# A minibinder interface on an archaeal HD domain-containing protein

The surface that the binder covered lay mainly on two stretches of the target, an HD domain-containing protein from a Candidatus Bathyarchaeota archaeon. One was a proline-containing loop and the helix that followed it, and the other was the helix and short tail at the C-terminal end of the sequence used. However reasonable they seem, the structures and binding effects described here were computed and not measured.

Target sequence: MDTDKLLELAKPYLEKNDFGIAHTQRVFEIAKQNFPVKPELQELAYTSIIFHDIGGCTIKDQYEKGPKIATNILKKLNFPESFIKQVCEIISSHHEHPDTPSDPFRSLYDSDKLVMFSPQEYPYYNAREGFDWEKIVSLIYTKKGQDLAKTSLAQRRKEQNKLEQ

Starting binder, 65 residues: MSLYDKAKKFLKERGFSEEHPIFQTAMKVFKEFGDKPDEEIIEEAAKEMPGYKKTFRTIIKKIKQ

Modelled complex:
């Protein structure tokens, strides 16, 4: 199944979230550019990325509703039950921090953290009192992801300083 | 100059490209709501990009100096 079709089917659910489908599209592009997985794992990784927020805005809804929605969509597309189970396991745990994540999980996780540093999302989180950007950097699994996050954070802070001058 | 023109000049002087989301949001909001009270402009910017109220309050303060 091509990823454009999966995005189309996810869109009605994603558009209910604060950043809409654009958040998911940015996470997907980050993952493709920075956190590739082996070819045999790409379908699992990309499907999990596309569906990770279909349950709603809260972690609770993402864990409870997301797997049900994903299962309904993927069954209609004739994906094997074992594949559907793997997608659902990733969706229902993607805010957790296991010591040894699978490659698809890690690709989603690091991309989903990196997107927070984007110019579109940074102000949303930065407006929260006491928001700890260094903690977000420390949660990123890969060295590449941590370096990209540090570079992005520095750029956002430089932009803010320029606006205040 | 209009607030739209002042905002455009302000952002260009600070090195923001026209493709930057802050630049695009500012141009849209000042074009459509530039004749409205400051707080209304700020609320419209926040609808486009959540969390931008402080940023747009700063921009407005600077361009009206």
């Amino acid at each position: 199944m091509d990823t454009d079709k999966l995005l189309e089917l996810a869109k009605p659910y994603l558009e209910k979230n604060d950043f809409g489908i654009a958040h998911t599209q940015r996470v997907f592009e980050i993952a493709k550019q920075n956190f590739p997985v082996k070819p045999e794992l790409q379908e699992l990784a990309y499907t999990s990325i596309i569906f990770h927020d279909i349950g709603g805005c809260t972690i609770k809804d993402q864990y409870e509703k997301g797997p049900k929605i994903a299962t309904n969509i993927l069954k209609k597309l004739n994906f094997p039950e074992s594949f559907i189970k793997q997608v659902c396991e990733i969706i229902s745990s993607h805010h957790e921090h296991p010591d040894t994540p699978s490659d698809p999980f890690r690709s989603l996780y690091d991309s989903d953290k990196l997107v927070m540093f984007s110019p579109q999302e940074y102000p949303y989180y930065n407006a929260r009192e006491g928001f700890d950007w260094e903690k977000i950097v420390s949660l990123i699994y890969t060295k590449k992801g941590q370096d990209l996050a540090k570079t992005s954070l520095a750029q956002r802070r430089k932009e803010q300083n320029k606006l205040e001058q | 100059m209009s607030l739209y023109d002042k905002a455009k000049k302000f952002l260009k002087e600070r090195g923001f490209s026209e493709e930057h989301p802050i630049f695009q949001t500012a141009m849209k909001v000042f074009k459509e709501f530039g004749d409205k009270p400051d707080e209304e402009i700020i609320e419209e910017a926040a609808k486009e990009m959540p969390g931008y109220k402080k940023t747009f309050r700063t921009i407005i303060k600077k361009i009206k100096q």

In the starting model, the binder's F10, F16 and I59 gathered around the target's L163, with F16 also lying against E159. The binder's R14 hydrogen-bonded to the target backbone at K162 and Q165, and its K62 did so at E164. Binder H20 bridged the two stretches, touching the target's P119 and hydrogen-bonding to E159. Nearby, the binder's P21, M49, P50 and Y52 covered a patch formed by the target's F19, P119, Q120 and P123. Every mutation was made in the binder, and each variant was built on the running best and compared with it.

## The loop after helix 1 and the start of helix 4

With F16->L, predicted affinity decreased. Leucine still met the target's E159 and L163, but binder I59 lost L163 and binder K62 lost its hydrogen bond to E164, although R14 and K62 each found another contact. The smaller side chain probably filled this hydrophobic cluster less well than the ring. The starting design remained the running best.

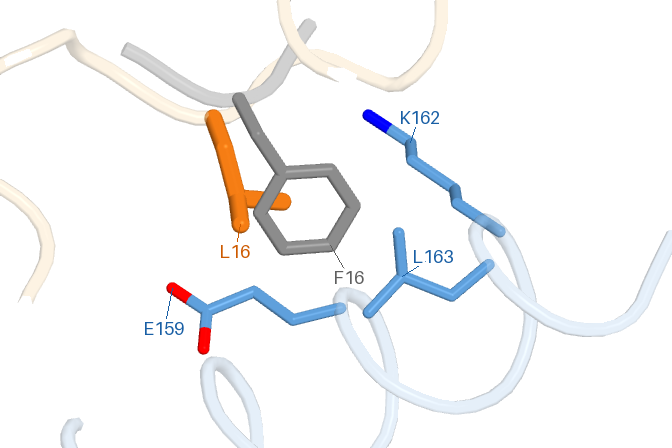
F16->L is shown with the old side chain in gray, the new one in orange, and target residues E159, K162 and L163 in blue. Here and below, any dashes link polar atoms that lie close in one sampled model; the text counts only contacts that most of the models share.

The variant G51->S ranked higher and became the running best. Glycine, in helix 4, had only grazed the target's P123 and Y124, whereas serine hydrogen-bonded to the P123 backbone and rested against N126 and A127. The binder's M49 and P50 also reached P123, and its I22 reached L163. These gains apparently outweighed the losses, which included the hydrogen bond from binder K62 to target E164.

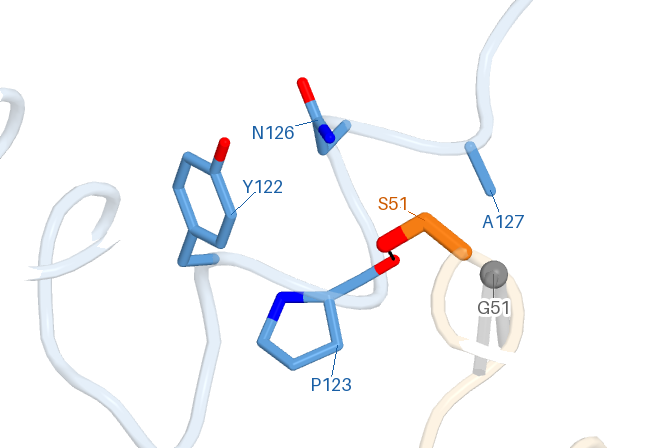
G51->S is shown near target Y122, P123, N126 and A127, with the old binder laid onto the new pose.

When M49->N was combined with the reversion S51->G, the modelled interface improved. Methionine had leaned on the target's P123, while asparagine lay against Y124 and hydrogen-bonded to the backbone of Q120 and Y124. Position 51 gave up serine's hydrogen bonds, and binder K62 recovered its bond to E164. This new running best differed from the starting design only by M49->N, so its advantage over the start belonged to asparagine, whose short amide seemed well suited to exposed backbone. The separate effect of the reversion was unknown.

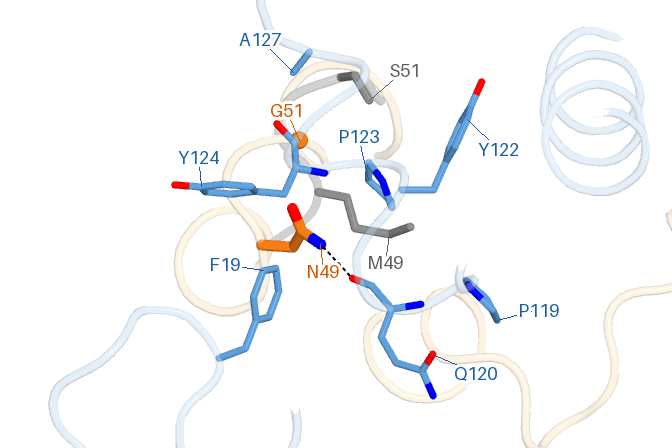
M49->N and S51->G are shown among target F19, P119, Q120, Y122, P123, Y124 and A127.

## Side chains facing the target's two helices

Computed binding went down sharply with F16->K. Phenylalanine had covered the target's E159 and L163, but the lysine variant could not be placed reliably on the target, leaving no new contacts to examine. A charge was plausibly unwelcome beside L163, even with the acidic E159 close by. F16 was retained.

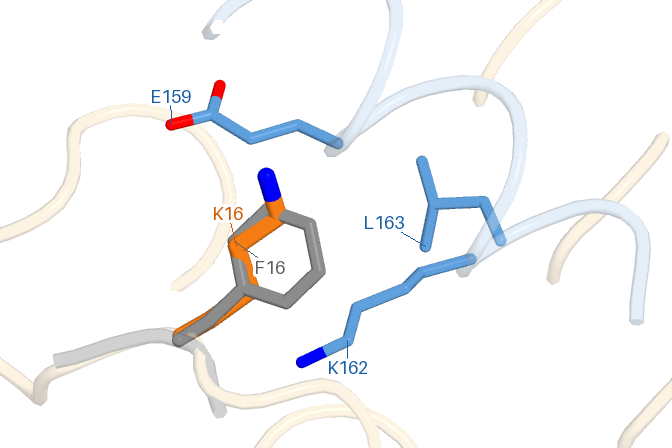
F16->K is shown with target E159, K162 and L163.

The Y52->E variant was predicted to bind more weakly and was set aside. Glutamate touched the target's P123 as tyrosine had, and binder P50 gained contact with target F19, but binder N49 lost its backbone hydrogen bonds and its contact with Y124. The aromatic ring may therefore have helped to position the neighbouring loop, besides offering proline a flat partner.

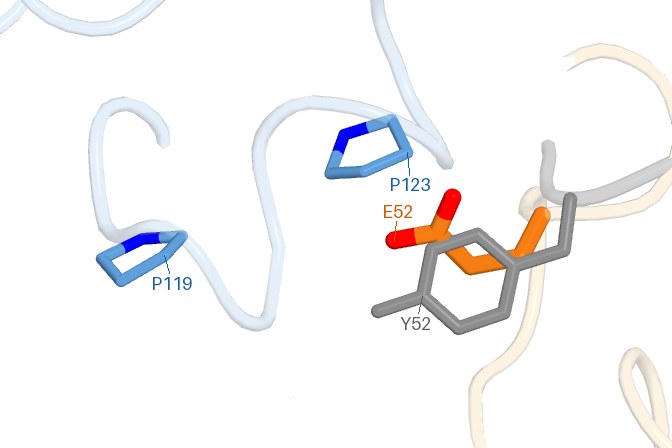
Y52->E is shown beside target P119 and P123.

After R14->Y, the modelled interface deteriorated markedly. Tyrosine stayed against the target's K162 but lacked arginine's hydrogen bonds to the backbone of K162 and Q165. Binder K62 picked up a bond to Q165, while binder H20 parted from P119. Arginine, which was kept, is long and rich in hydrogen-bond donors, and probably suited the carbonyl groups exposed at the end of the target helix.

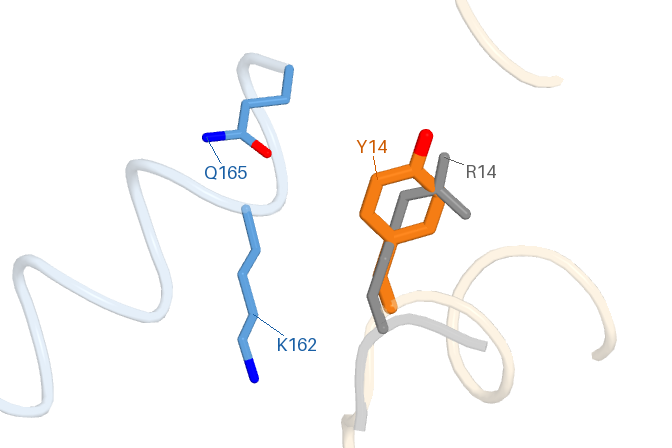
R14->Y is shown beside target K162 and Q165.

Together, F10->K and Y52->E ranked far lower, and neither was carried forward. Lysine did not maintain phenylalanine's contact with the target's L163. Glutamate still touched P123, but binder N49 again lost its hydrogen bonds, and binder H20 left P119. Because Y52->E alone had cost less on the same background, the extra penalty pointed to F10->K, presumably through the loss of hydrophobic cover for L163.

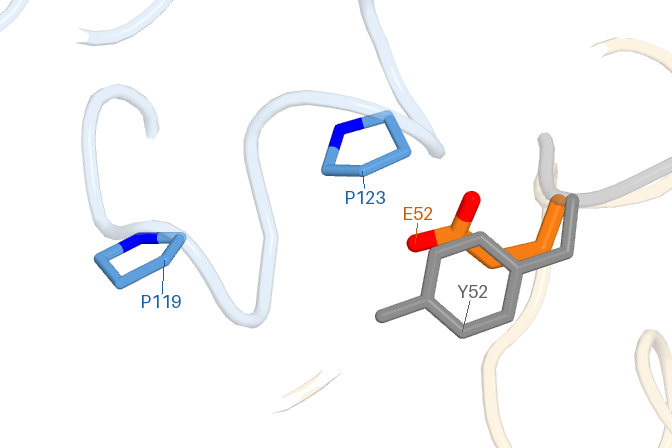
Y52->E, from the variant that also carried F10->K, is shown with target P119 and P123.

## The contacts around the target's P119 and Q120

Predicted affinity decreased greatly with P21->M. Proline, in helix 2, had sat against both P119 and Q120 of the target, and methionine kept only Q120. Binder H20 also lost P119, and binder N49 lost its hydrogen bond and packing with Y124. The running best was unchanged.

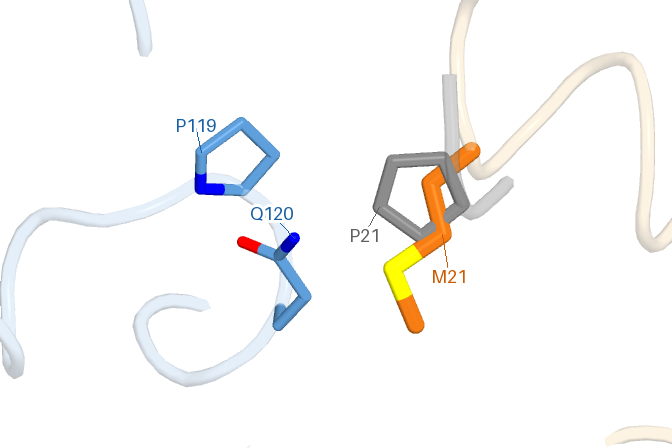
P21->M is shown against target P119 and Q120.

The mutation P21->N likewise ranked far lower and was discarded. Asparagine retained only the target's Q120, with the same losses at the binder's H20 and N49. Since a polar and a hydrophobic replacement behaved alike, the likely cause was the removal of proline, whose compact ring restrains the backbone and may have held H20 in place.

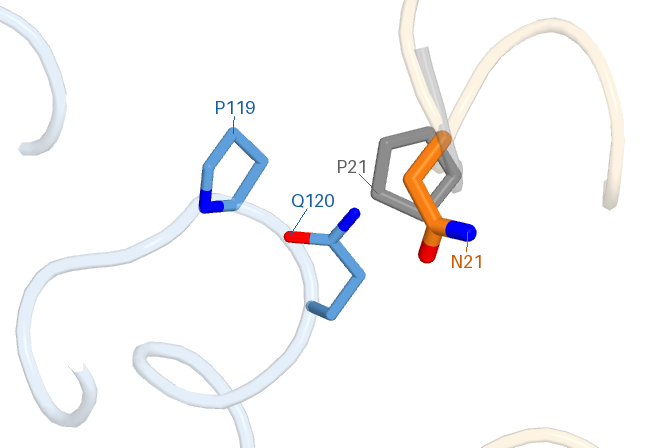
P21->N is shown against target P119 and Q120.

With N49->L, the binder was predicted to bind much more weakly. Leucine is close to asparagine in size, but its side chain cannot form the hydrogen bonds that had reached the target's Q120 and Y124, and it found no lasting contact. Binder P50 moved from target Y124 to F19, and a bond from binder Y52 to the P119 backbone evidently did not compensate. N49 stayed, its value apparently lying in the amide.

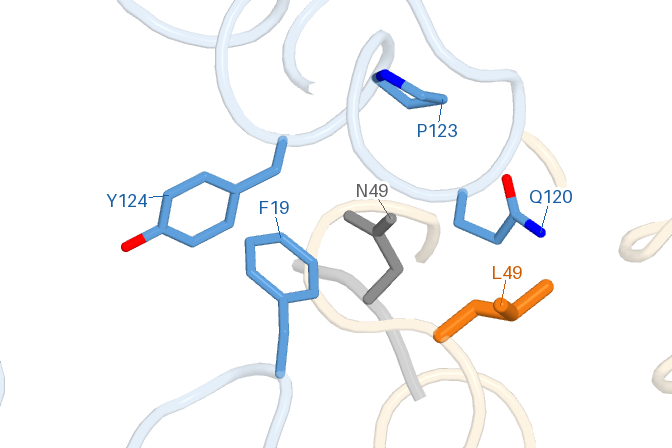
N49->L is shown with target F19, Q120, P123 and Y124.

The pairing of F16->L with P21->A sent computed binding down steeply, and it was not kept. Leucine preserved the contacts with target E159 and L163, while alanine touched Q120 and P123 and formed a main-chain hydrogen bond with P119. The binder shifted, however, gaining contacts through I22 and Y52 while its F10 left L163 and its N49 lost the bond to Q120. The result was consistent with the single mutations at these positions, although the cost could not be divided between the two.

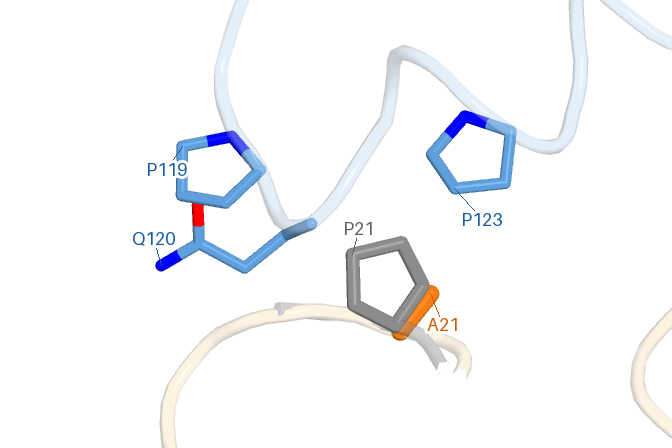
P21->A is shown near target P119, Q120 and P123, with the old binder laid onto the new pose.

## Helix 1, helix 4 and their surroundings

Predicted affinity was essentially unchanged by K6->E. Neither lysine nor glutamate at this helix 1 position engaged the target consistently, which probably explained why a charge reversal was tolerated. The running best kept K6.

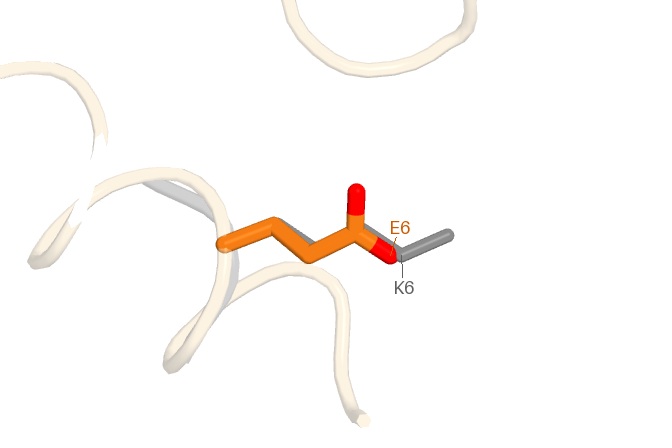
K6->E is shown with no target residue near enough to be drawn.

Under G51->S and K62->V, the modelled interface deteriorated severely, and both were dropped. Serine again hydrogen-bonded to the target's P123 backbone, where glycine had made only faint contact, but valine lost lysine's hydrogen bond and packing with E164. The binder's H20, P50 and I59 also lost packing against E159, Y124 and L163, respectively. The short valine was the natural suspect, but serine had never been tested alone alongside N49, so the cause remained open.

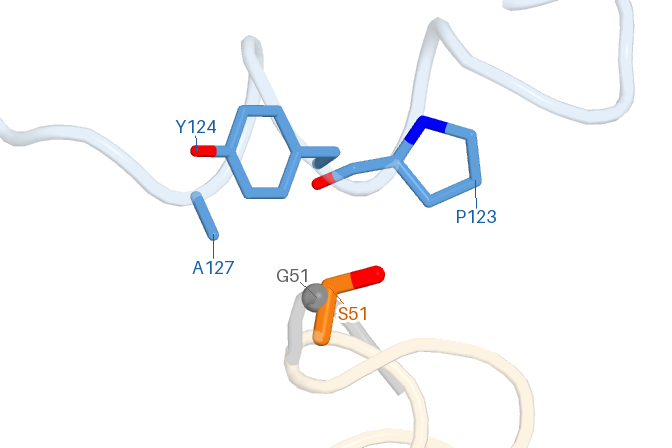
G51->S is shown beside target P123, Y124 and A127.

The N49->R variant ranked lower, leaving the running best as it was. Arginine merely brushed the target's Q120 and reproduced none of asparagine's bonds to the Q120 and Y124 backbone. The ability to donate hydrogen bonds thus seemed insufficient here without a matching length and geometry.

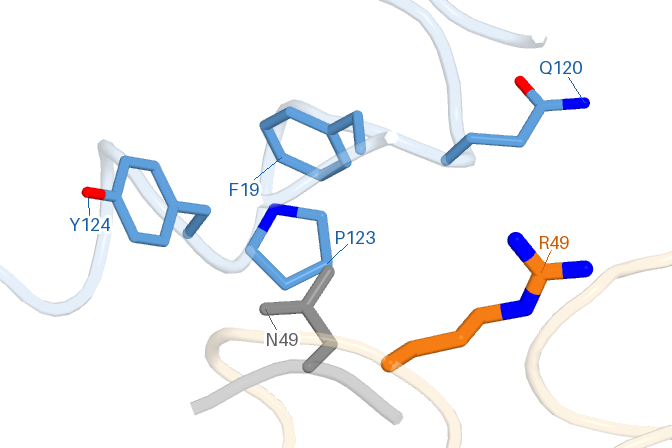
N49->R is shown with target F19, Q120, P123 and Y124.

With T55->I, predicted affinity increased, and the variant became the running best. Threonine, in helix 4, had been only marginally in reach of the target's L163, whereas isoleucine settled against P123, with no other contacts changing. The larger, nonpolar side chain probably extended the hydrophobic cover that binder Y52 already gave this proline.

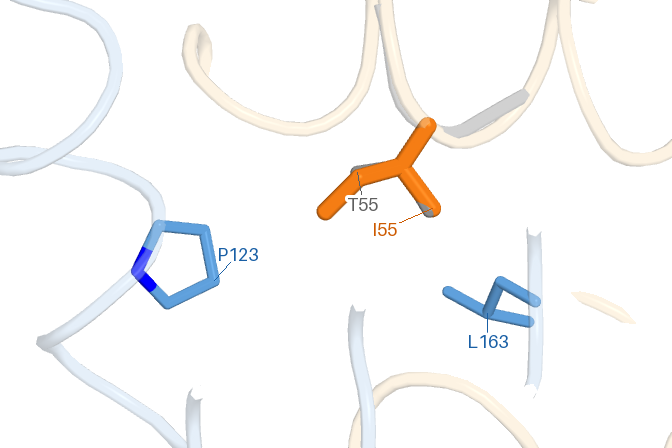
T55->I is shown with target P123 and L163.

The combination of P21->M and Y52->M was predicted to bind far more weakly and was not adopted. This time M21 kept both P119 and Q120 of the target, but M52 lost tyrosine's contact with P123. Binder H20 again left P119, while binder T58 gained L163. The loss of either ring, or of both, could have been responsible.

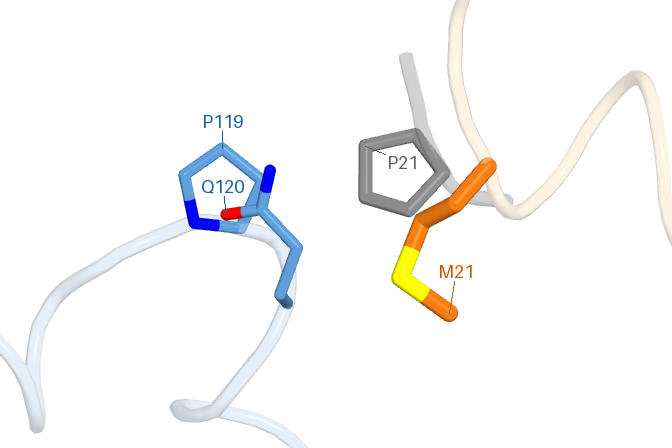
P21->M, from the variant that also carried Y52->M, is shown with target P119 and Q120.

For G51->D with Y52->E, computed binding went down by a wide margin, and the running best stood. Glycine had skimmed the target's P123, Y124 and A127, and tyrosine had lain against P123. The variant yielded no dependable binding arrangement, so contacts could not explain the result. Adjacent negative charges may have been a poor match for this uncharged patch.

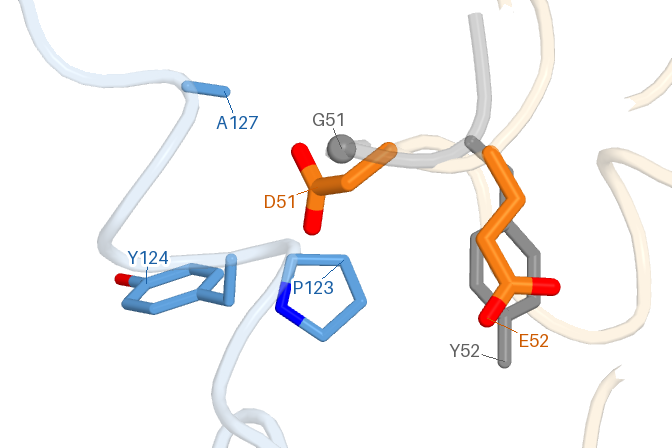
G51->D and Y52->E are shown with target P123, Y124 and A127.

## The interface as a whole

The best design overall carried M49->N and T55->I, with position 51 back at its original glycine. It ranked far higher than the starting design, and its interface was predicted with confidence.

Final binder: MSLYDKAKKFLKERGFSEEHPIFQTAMKVFKEFGDKPDEEIIEEAAKENPGYKKIFRTIIKKIKQ

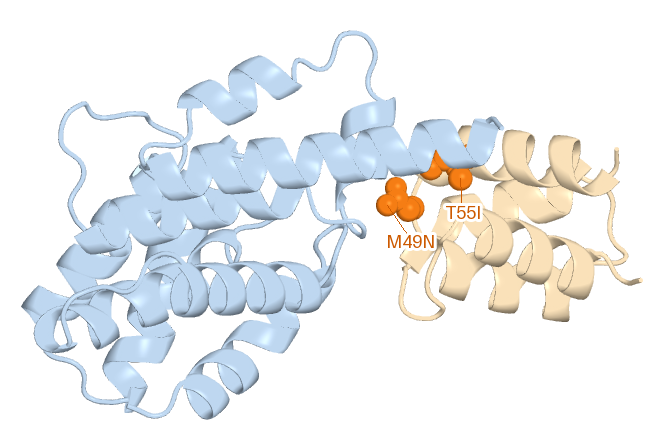
The final complex is shown with the target in pale blue, the binder in pale orange, and the side chains that differ from the start as orange spheres.

At the target's C-terminal end, the predictions favored a hydrophobic cluster around L163, supplied by the binder's aromatic F10 and F16 together with I59, which was never varied. Beside it they favored long, basic side chains that reached the target backbone, namely R14 and, less certainly, K62.

Along the target's stretch from P119 to Y124, they favored a rigid proline at binder position 21, next to the bridging H20, and a short amide at 49 to bond with the backbone of Q120 and Y124. Binder P50, untested like H20, lay against Y124, while an aromatic residue at 52 and a branched hydrophobic one at 55 covered P123. Position 51 stayed small, and serine there was shown to help only alongside M49.

The predictions argued against charges at binder positions 10, 16 and 52, leucine in place of the ring at 16, tyrosine at 14, the removal of P21, and a nonpolar or overlong side chain at 49. Overall, they favored nonpolar cover for the target's leucine and prolines, with hydrogen-bonding side chains of just the length to reach its exposed backbone.